Engineer: The target is a universal stress protein from a Cyclobacteriaceae bacterium: MKIMIASDLSENSLLMIEEGVKLARQLNGAVWIIHVVDNTSQYSNLAPGLPKVWNWEEIEQYAIEFLTRETQKYGDVDKEVMVRIGDPKKEIIEQATKLDISYLIIGTHGNTGLSHWVMGSNAEYLIRHATVPVIVVPYKKEAH

The starting nanobody, numbered sequentially along its chain, is: EVQLVESGGGLVQAGGSLRLSCVASGIEFGTALNAWYRQPPGNERDWVATIYGLFPRYADSVKGRFTVSRDNAKNTLYLQMNSLEPEDTATYYCWDNSNKIWGQGTLVTVSS

Predicted structure:
């Protein structure tokens, strides 16, 4: 049983990882924690001529170190951290298929300040196009 | 329906401080990358700061003086600007990488 958890590196996603690890313990499953560094802005015509001054490799390394540190406390679970660079919705589906993931756990964008729920475009895409069961965990607005 | 709204700009003397806010509606911050850019009068937009997860990055010209932060509970991106100089005069824009949208901008004028 393989469980993939998609993280956006937010404090809310750390809470979602905790919930996914609880599920993995109950299923005696292994955990894959995936983050995708979205580099698609460098191809957007909406920001022409803007300097590309951030270093994607440095951001990738930060994400690896962050997730490894924040998940080190789950040493009782067989887990793997994976960071990719690309389009989040495509990379997550591709990796879930390649790894034969049993369940994909994703968060939602949660409340947008208008007292209603909004499903993010990545979450909506994953629900429509994933070839594996998807578990949706609502984000909590209050991060500690 | 989806928008970013900057505020907190204004006129300040050199050496002063301002805090800019960018409130999102119709989307949530909590994606990996948000940024501040600025457009000096008569010039192109320049990158100022990026926050990725909890990891901030800064342009050399503002490093040590500016601090970017994000409060996901308030759906707000902040830019704390200290030790302001006349060359910091610009319209400041908020950027959300996940949705590829800009805010309307807020004008900062630093007088000598």

Analyst: All structures and outcomes here are model predictions, not experimental measurements.

Engineer: Should G30L/G53P/R57E go into the affinity-maturation round?

Analyst: No; it is predicted to undermine binding. In the binder's CDR2, Arg57 forms a salt bridge with target Glu58, which glutamate could repel. Pro53 restricts the backbone near target Leu9, while Leu30 replaces a CDR1 glycine without steady contacts. No reliable pose emerges, and the blame can't be apportioned.

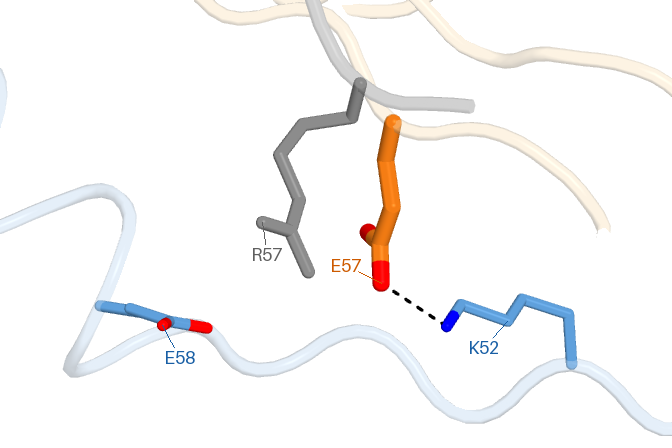
R57E near target Lys52 and Glu58, with the old side chain gray, the new one orange and target residues blue. Only one of the repeated predictions is pictured each time, with dashes for its possible hydrogen bonds; the text counts only contacts that most of the models share.

Engineer: If we make Y52I, do we lose affinity?

Analyst: Yes, predicted affinity falls. Tyr52 in CDR2 sits against target Leu9, His35, Val37 and Ile59, hydrogen-bonding to His35. Isoleucine is shorter and cannot make that bond, which may explain why its pose is uncertain.

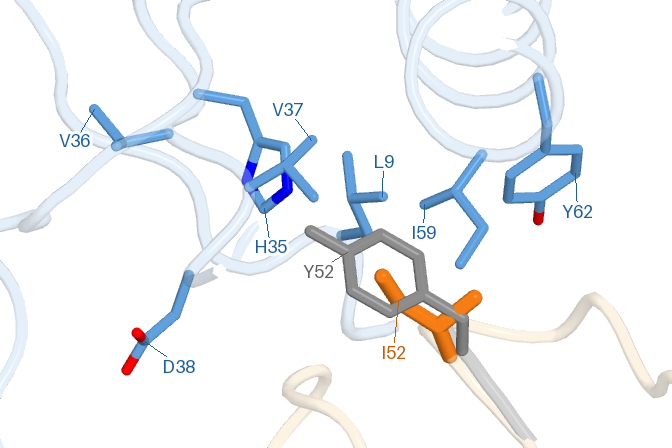
Y52I laid onto the earlier pose, near target Leu9, His35, Val37 and Ile59.

Engineer: What does T31W do to the strength of the complex?

Analyst: Nothing notable, as modelled. Thr31 in CDR1 only grazes target Asp8. The larger tryptophan reaches target Ala6, Asp8, Pro88, Ile92 and Asn122, but the pose shifts, and the added contact brings no advantage. We keep the starting design.

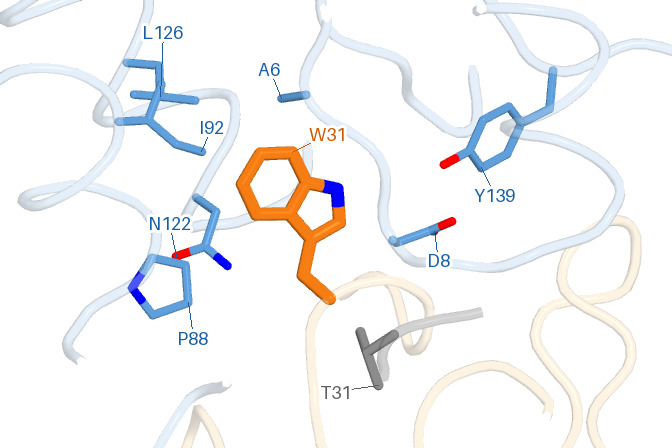
T31W with target Ala6, Asp8, Pro88, Ile92 and Asn122.

Engineer: True or false: the I27S/T31R/Y52M mutant binds less tightly than the working design.

Analyst: True, it is expected to bind less tightly. The replaced CDR1 side chains make little contact, so I suspect Met52, which lacks tyrosine's ring and hydroxyl. With no dependable pose, that remains an inference.

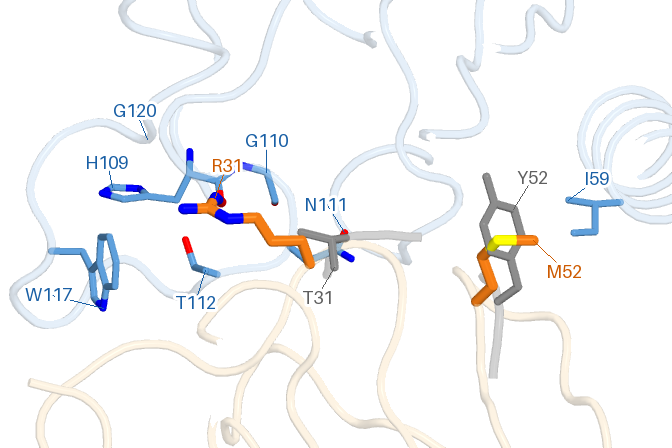
Y52M and T31R with target Ile59, His109 and Asn111.

Engineer: Does Y52R/L54P/K100I bind less well than the working design?

Analyst: Yes, less well in the prediction, and it has no convincing pose. Arg52 brings charge to a largely hydrophobic site. The mutant also replaces CDR2's Leu54, which leans on target Phe66, and CDR3's Lys100, which meets target Ser41. Any of these could matter.

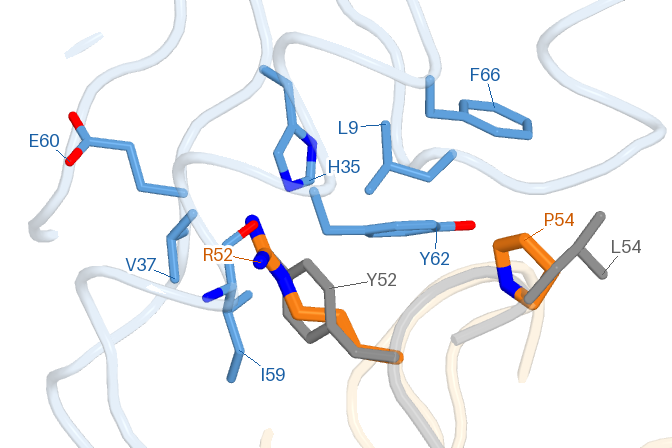
Y52R and L54P laid onto the earlier pose, near target His35, Val37 and Phe66.

Engineer: Should Y52F go into the maturation round?

Analyst: No; it seems to undermine predicted binding, leaving the pose unresolved. Phenylalanine keeps the ring and removes only the hydroxyl, suggesting that the hydrogen bond to target His35 matters beyond hydrophobic packing.

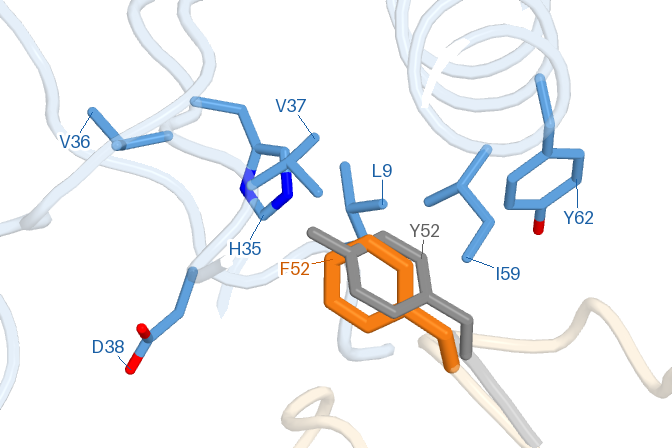
Y52F laid onto the earlier pose, near target Leu9, His35 and Val37.

Engineer: If we make Y52M/R57K/S98G, do we lose affinity?

Analyst: Yes, computed affinity drops, and the placement is unreliable. Lys57 preserves the charge that pairs with target Glu58, and CDR3's Ser98 has no steady contact to lose. Losing Tyr52 is again the likeliest cause.

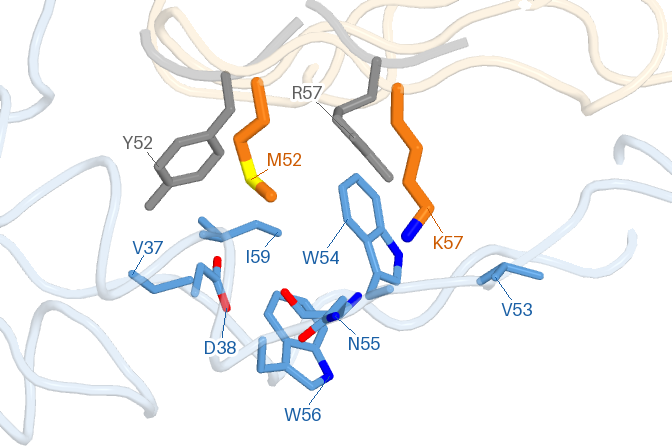
Y52M and R57K with target Val37, Trp54 and Ile59.

Engineer: What does I27Y/A32S/S98G do to the complex's strength?

Analyst: Nothing notable is predicted, though the mutant's pose is doubtful. None of the replaced CDR1 or CDR3 residues steadily touches the target, which may explain the tie. The working design is unchanged.

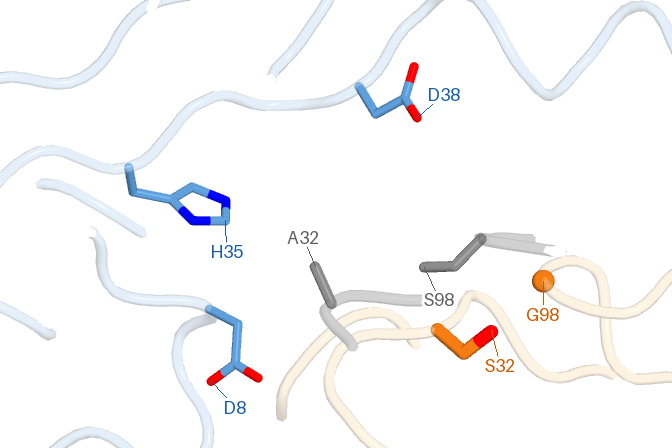
S98G and A32S with target Asp8, His35 and Asp38.

Engineer: True or false: F55I/N97E/K100Q binds less tightly than the working design.

Analyst: False; it is predicted to bind more tightly and becomes the working design. In CDR2, Phe55 rests on target Tyr62, whereas Ile55 also reaches Phe66, perhaps fitting better between these helical aromatics. In CDR3, Glu97 retains asparagine's hydrogen bond to target Ser41, and position 100 moves from Ser41 to target Tyr43. Binder Arg57 also gains contact with Tyr62. This mutant alone can't divide the credit.

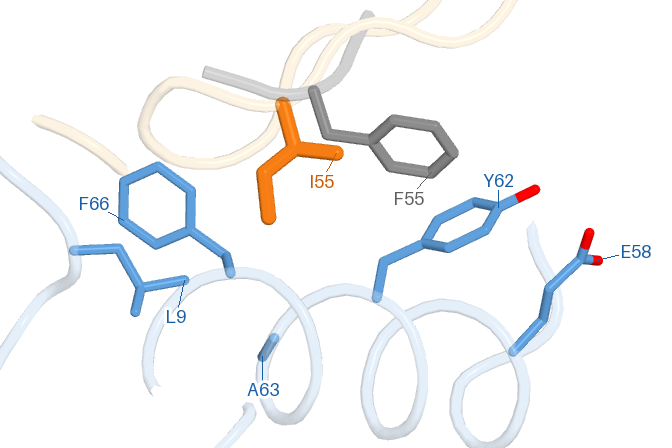
F55I with target Leu9, Tyr62 and Phe66.

Engineer: Does L54E bind less well than the working design?

Analyst: Yes, far less well by prediction, with no trustworthy pose. Binder Leu54 lies against target Glu11 and Phe66. Glutamate probably sacrifices hydrophobic contact with the ring while placing like charges together.

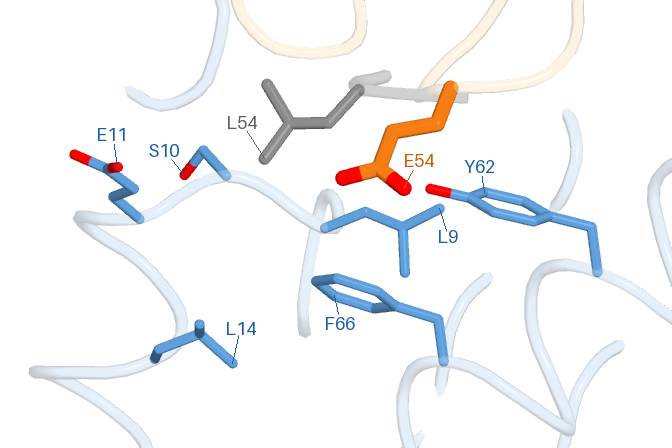
L54E with target Glu11, Leu14 and Phe66.

Engineer: Should T31A/Y52K/I55T go into the maturation round?

Analyst: No; it is expected to undermine binding severely. Ala31 cannot make the threonine side chain's likely bond to target Asp8's backbone, Lys52 replaces the ring beside target His35, and Thr55 offers target Tyr62 and Phe66 less hydrophobic surface. Without a credible pose, these are only candidate causes.

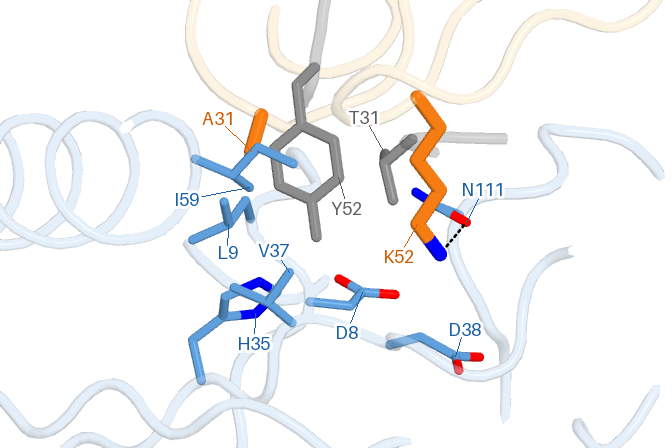
Y52K and T31A with target Asp8, Leu9 and His35.

Engineer: If we make N99H, do we lose affinity?

Analyst: No, predicted affinity is kept. Neither side chain at this CDR3 position holds a steady target contact, so Asn99 stays.

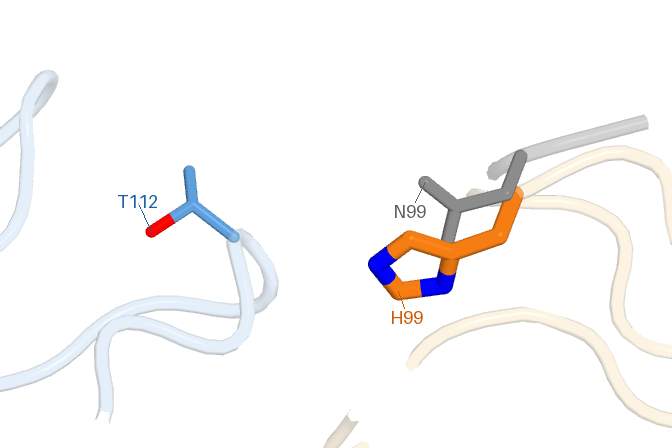
N99H with target Thr112.

Engineer: What does Q100K do to the complex's strength?

Analyst: It weakens the modelled complex. Gln100 lies against target Tyr43, while the restored lysine merely brushes target Ala47. This reversal suggests glutamine contributes to the earlier gain, perhaps because its neutral amide settles more readily against the surface.

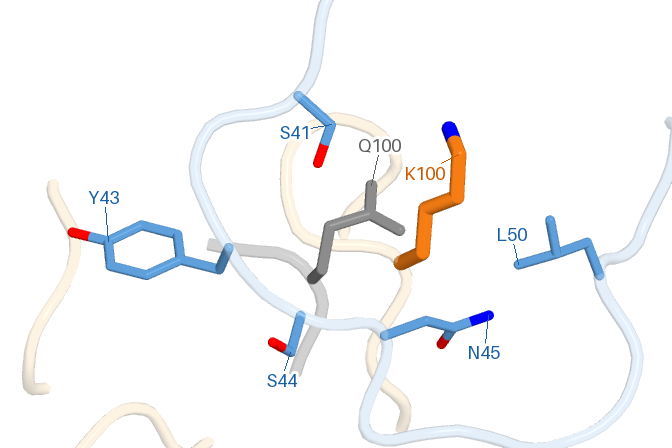
Q100K with target Ser41, Tyr43 and Leu50.

Engineer: True or false: E28D/Y52F/I55P binds less tightly than the working design.

Analyst: True, it is predicted to bind far less tightly, and no firm pose appears. CDR1's Glu28 hardly reaches target Asn111, so the CDR2 substitutions look more suspect. Phe52 forfeits the bond to target His35, and Pro55 may distort the loop facing target Tyr62 and Phe66.

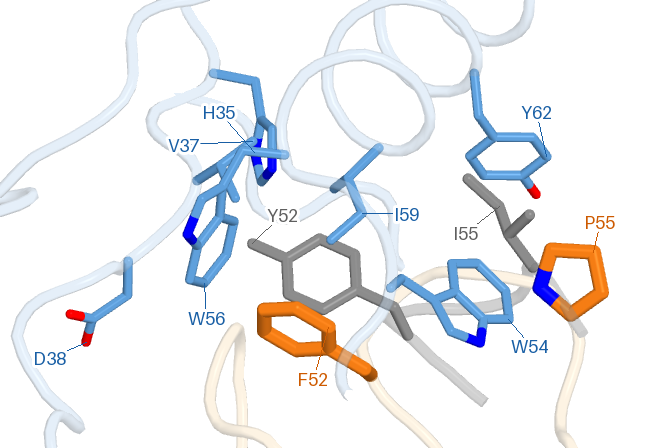
Y52F and I55P with target His35, Val37 and Tyr62.

Engineer: Does L33W/W95L/Q100S bind less well than the working design?

Analyst: Yes, less well, as computed. In CDR1, Trp33 extends leucine's contact with target Trp54 to Trp56 and Ile59, and binder Leu54 gains a backbone hydrogen bond to target Leu9. However, CDR3 position 95 loses target Leu46, Ser100 trades target Tyr43 for Leu46, and Thr31 loses its bond to target Asp8. The losses may outweigh the gains.

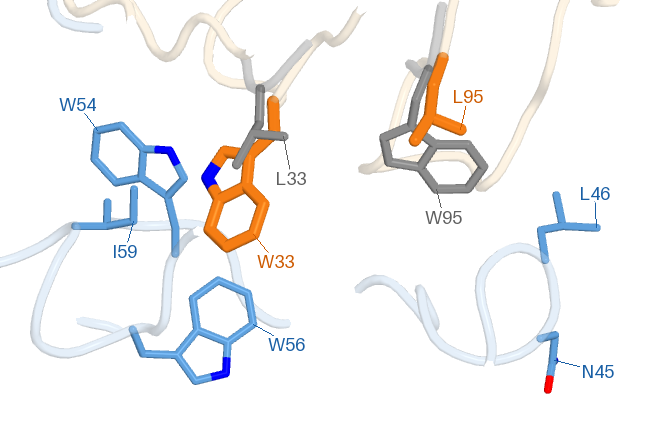
L33W and W95L with target Leu46, Trp54, Trp56 and Ile59.

Engineer: Should T31W/R57I/S98K go into the maturation round?

Analyst: Yes; it is predicted to boost binding and becomes the working design. Trp31 gives up the bond to target Asp8 but keeps Ser10 and reaches Asn111. Ile57 maintains contact with target Tyr62 without a charge, and Lys98 just skims target Ser41. Binder Leu33 gains target Ile59, while binder Leu54 bonds backbone to backbone with target Leu9. Since T31W alone is neutral in the starting design, I can't credit any single substitution.

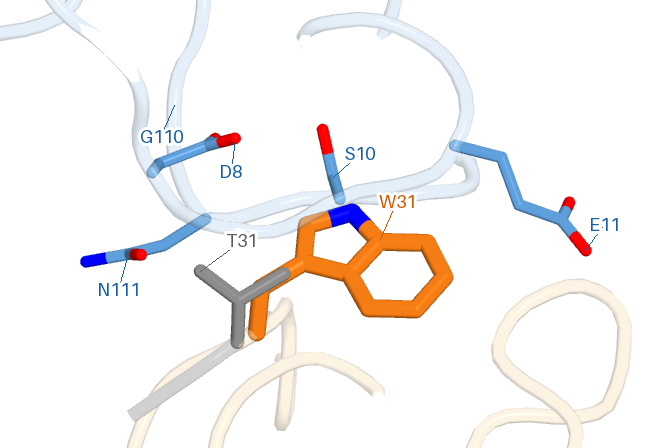
T31W with target Asp8, Ser10, Glu11 and Asn111.

Engineer: If we make A32G, do we lose affinity?

Analyst: No, we gain predicted affinity, so it is carried forward. Neither residue at this CDR1 position steadily touches the target, but binder Tyr52 regains contact with target Val37. Removing a methyl group may let the loops settle closer, though the contacts don't establish that.

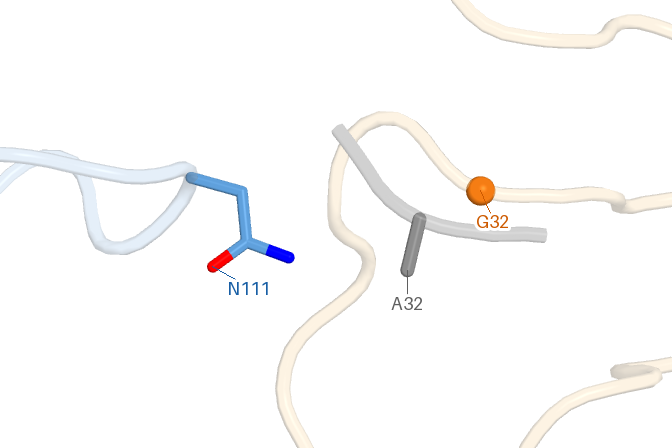
A32G with target Asn111.

Engineer: Which design is best overall?

Analyst: The one carrying T31W/A32G/F55I/R57I/N97E/S98K/K100Q. It is predicted to bind far better than the start, with a confidently modelled interface: EVQLVESGGGLVQAGGSLRLSCVASGIEFGWGLNAWYRQPPGNERDWVATIYGLIPIYADSVKGRFTVSRDNAKNTLYLQMNSLEPEDTATYYCWDEKNQIWGQGTLVTVSS

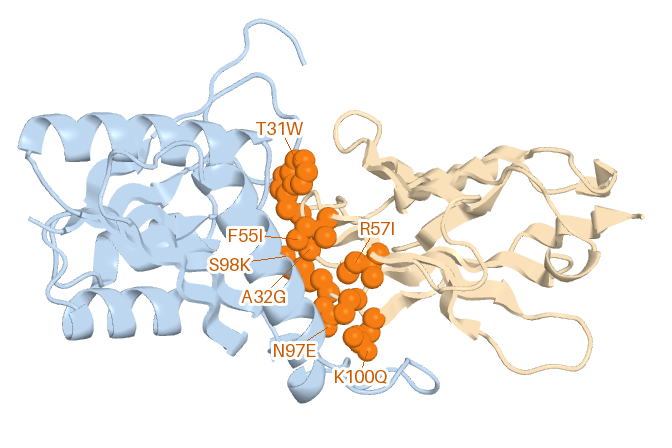
The final complex, with the target pale blue, the binder pale orange and side chains differing from the start as orange spheres.

Engineer: What does this target want from a binder?

Analyst: The predictions favor a largely hydrophobic CDR2 with precise hydrogen bonds. Tyr52 supplies a ring for target Leu9, Val37 and Ile59, and a hydroxyl for His35. Leu54 covers target Phe66 and bonds to Leu9's backbone. Ile55 and Ile57 offer aliphatic surface to target Tyr62, with Ile55 also meeting Phe66.

Around that core, the best model has Trp31 against target Asp8, Ser10 and Glu11, followed by a small, flexible Gly32. Binder Leu33, Tyr37 and Trp95 gather around target Trp54, and Glu97 hydrogen-bonds to target Ser41, though these roles aren't tested singly. At position 100, which finally rests on target Leu50, neutral glutamine is favored over lysine.

The predictions argue against replacing Tyr52, even with phenylalanine, or putting negative charge at binder position 54. CDR2 prolines also look risky, although they appear only alongside other substitutions.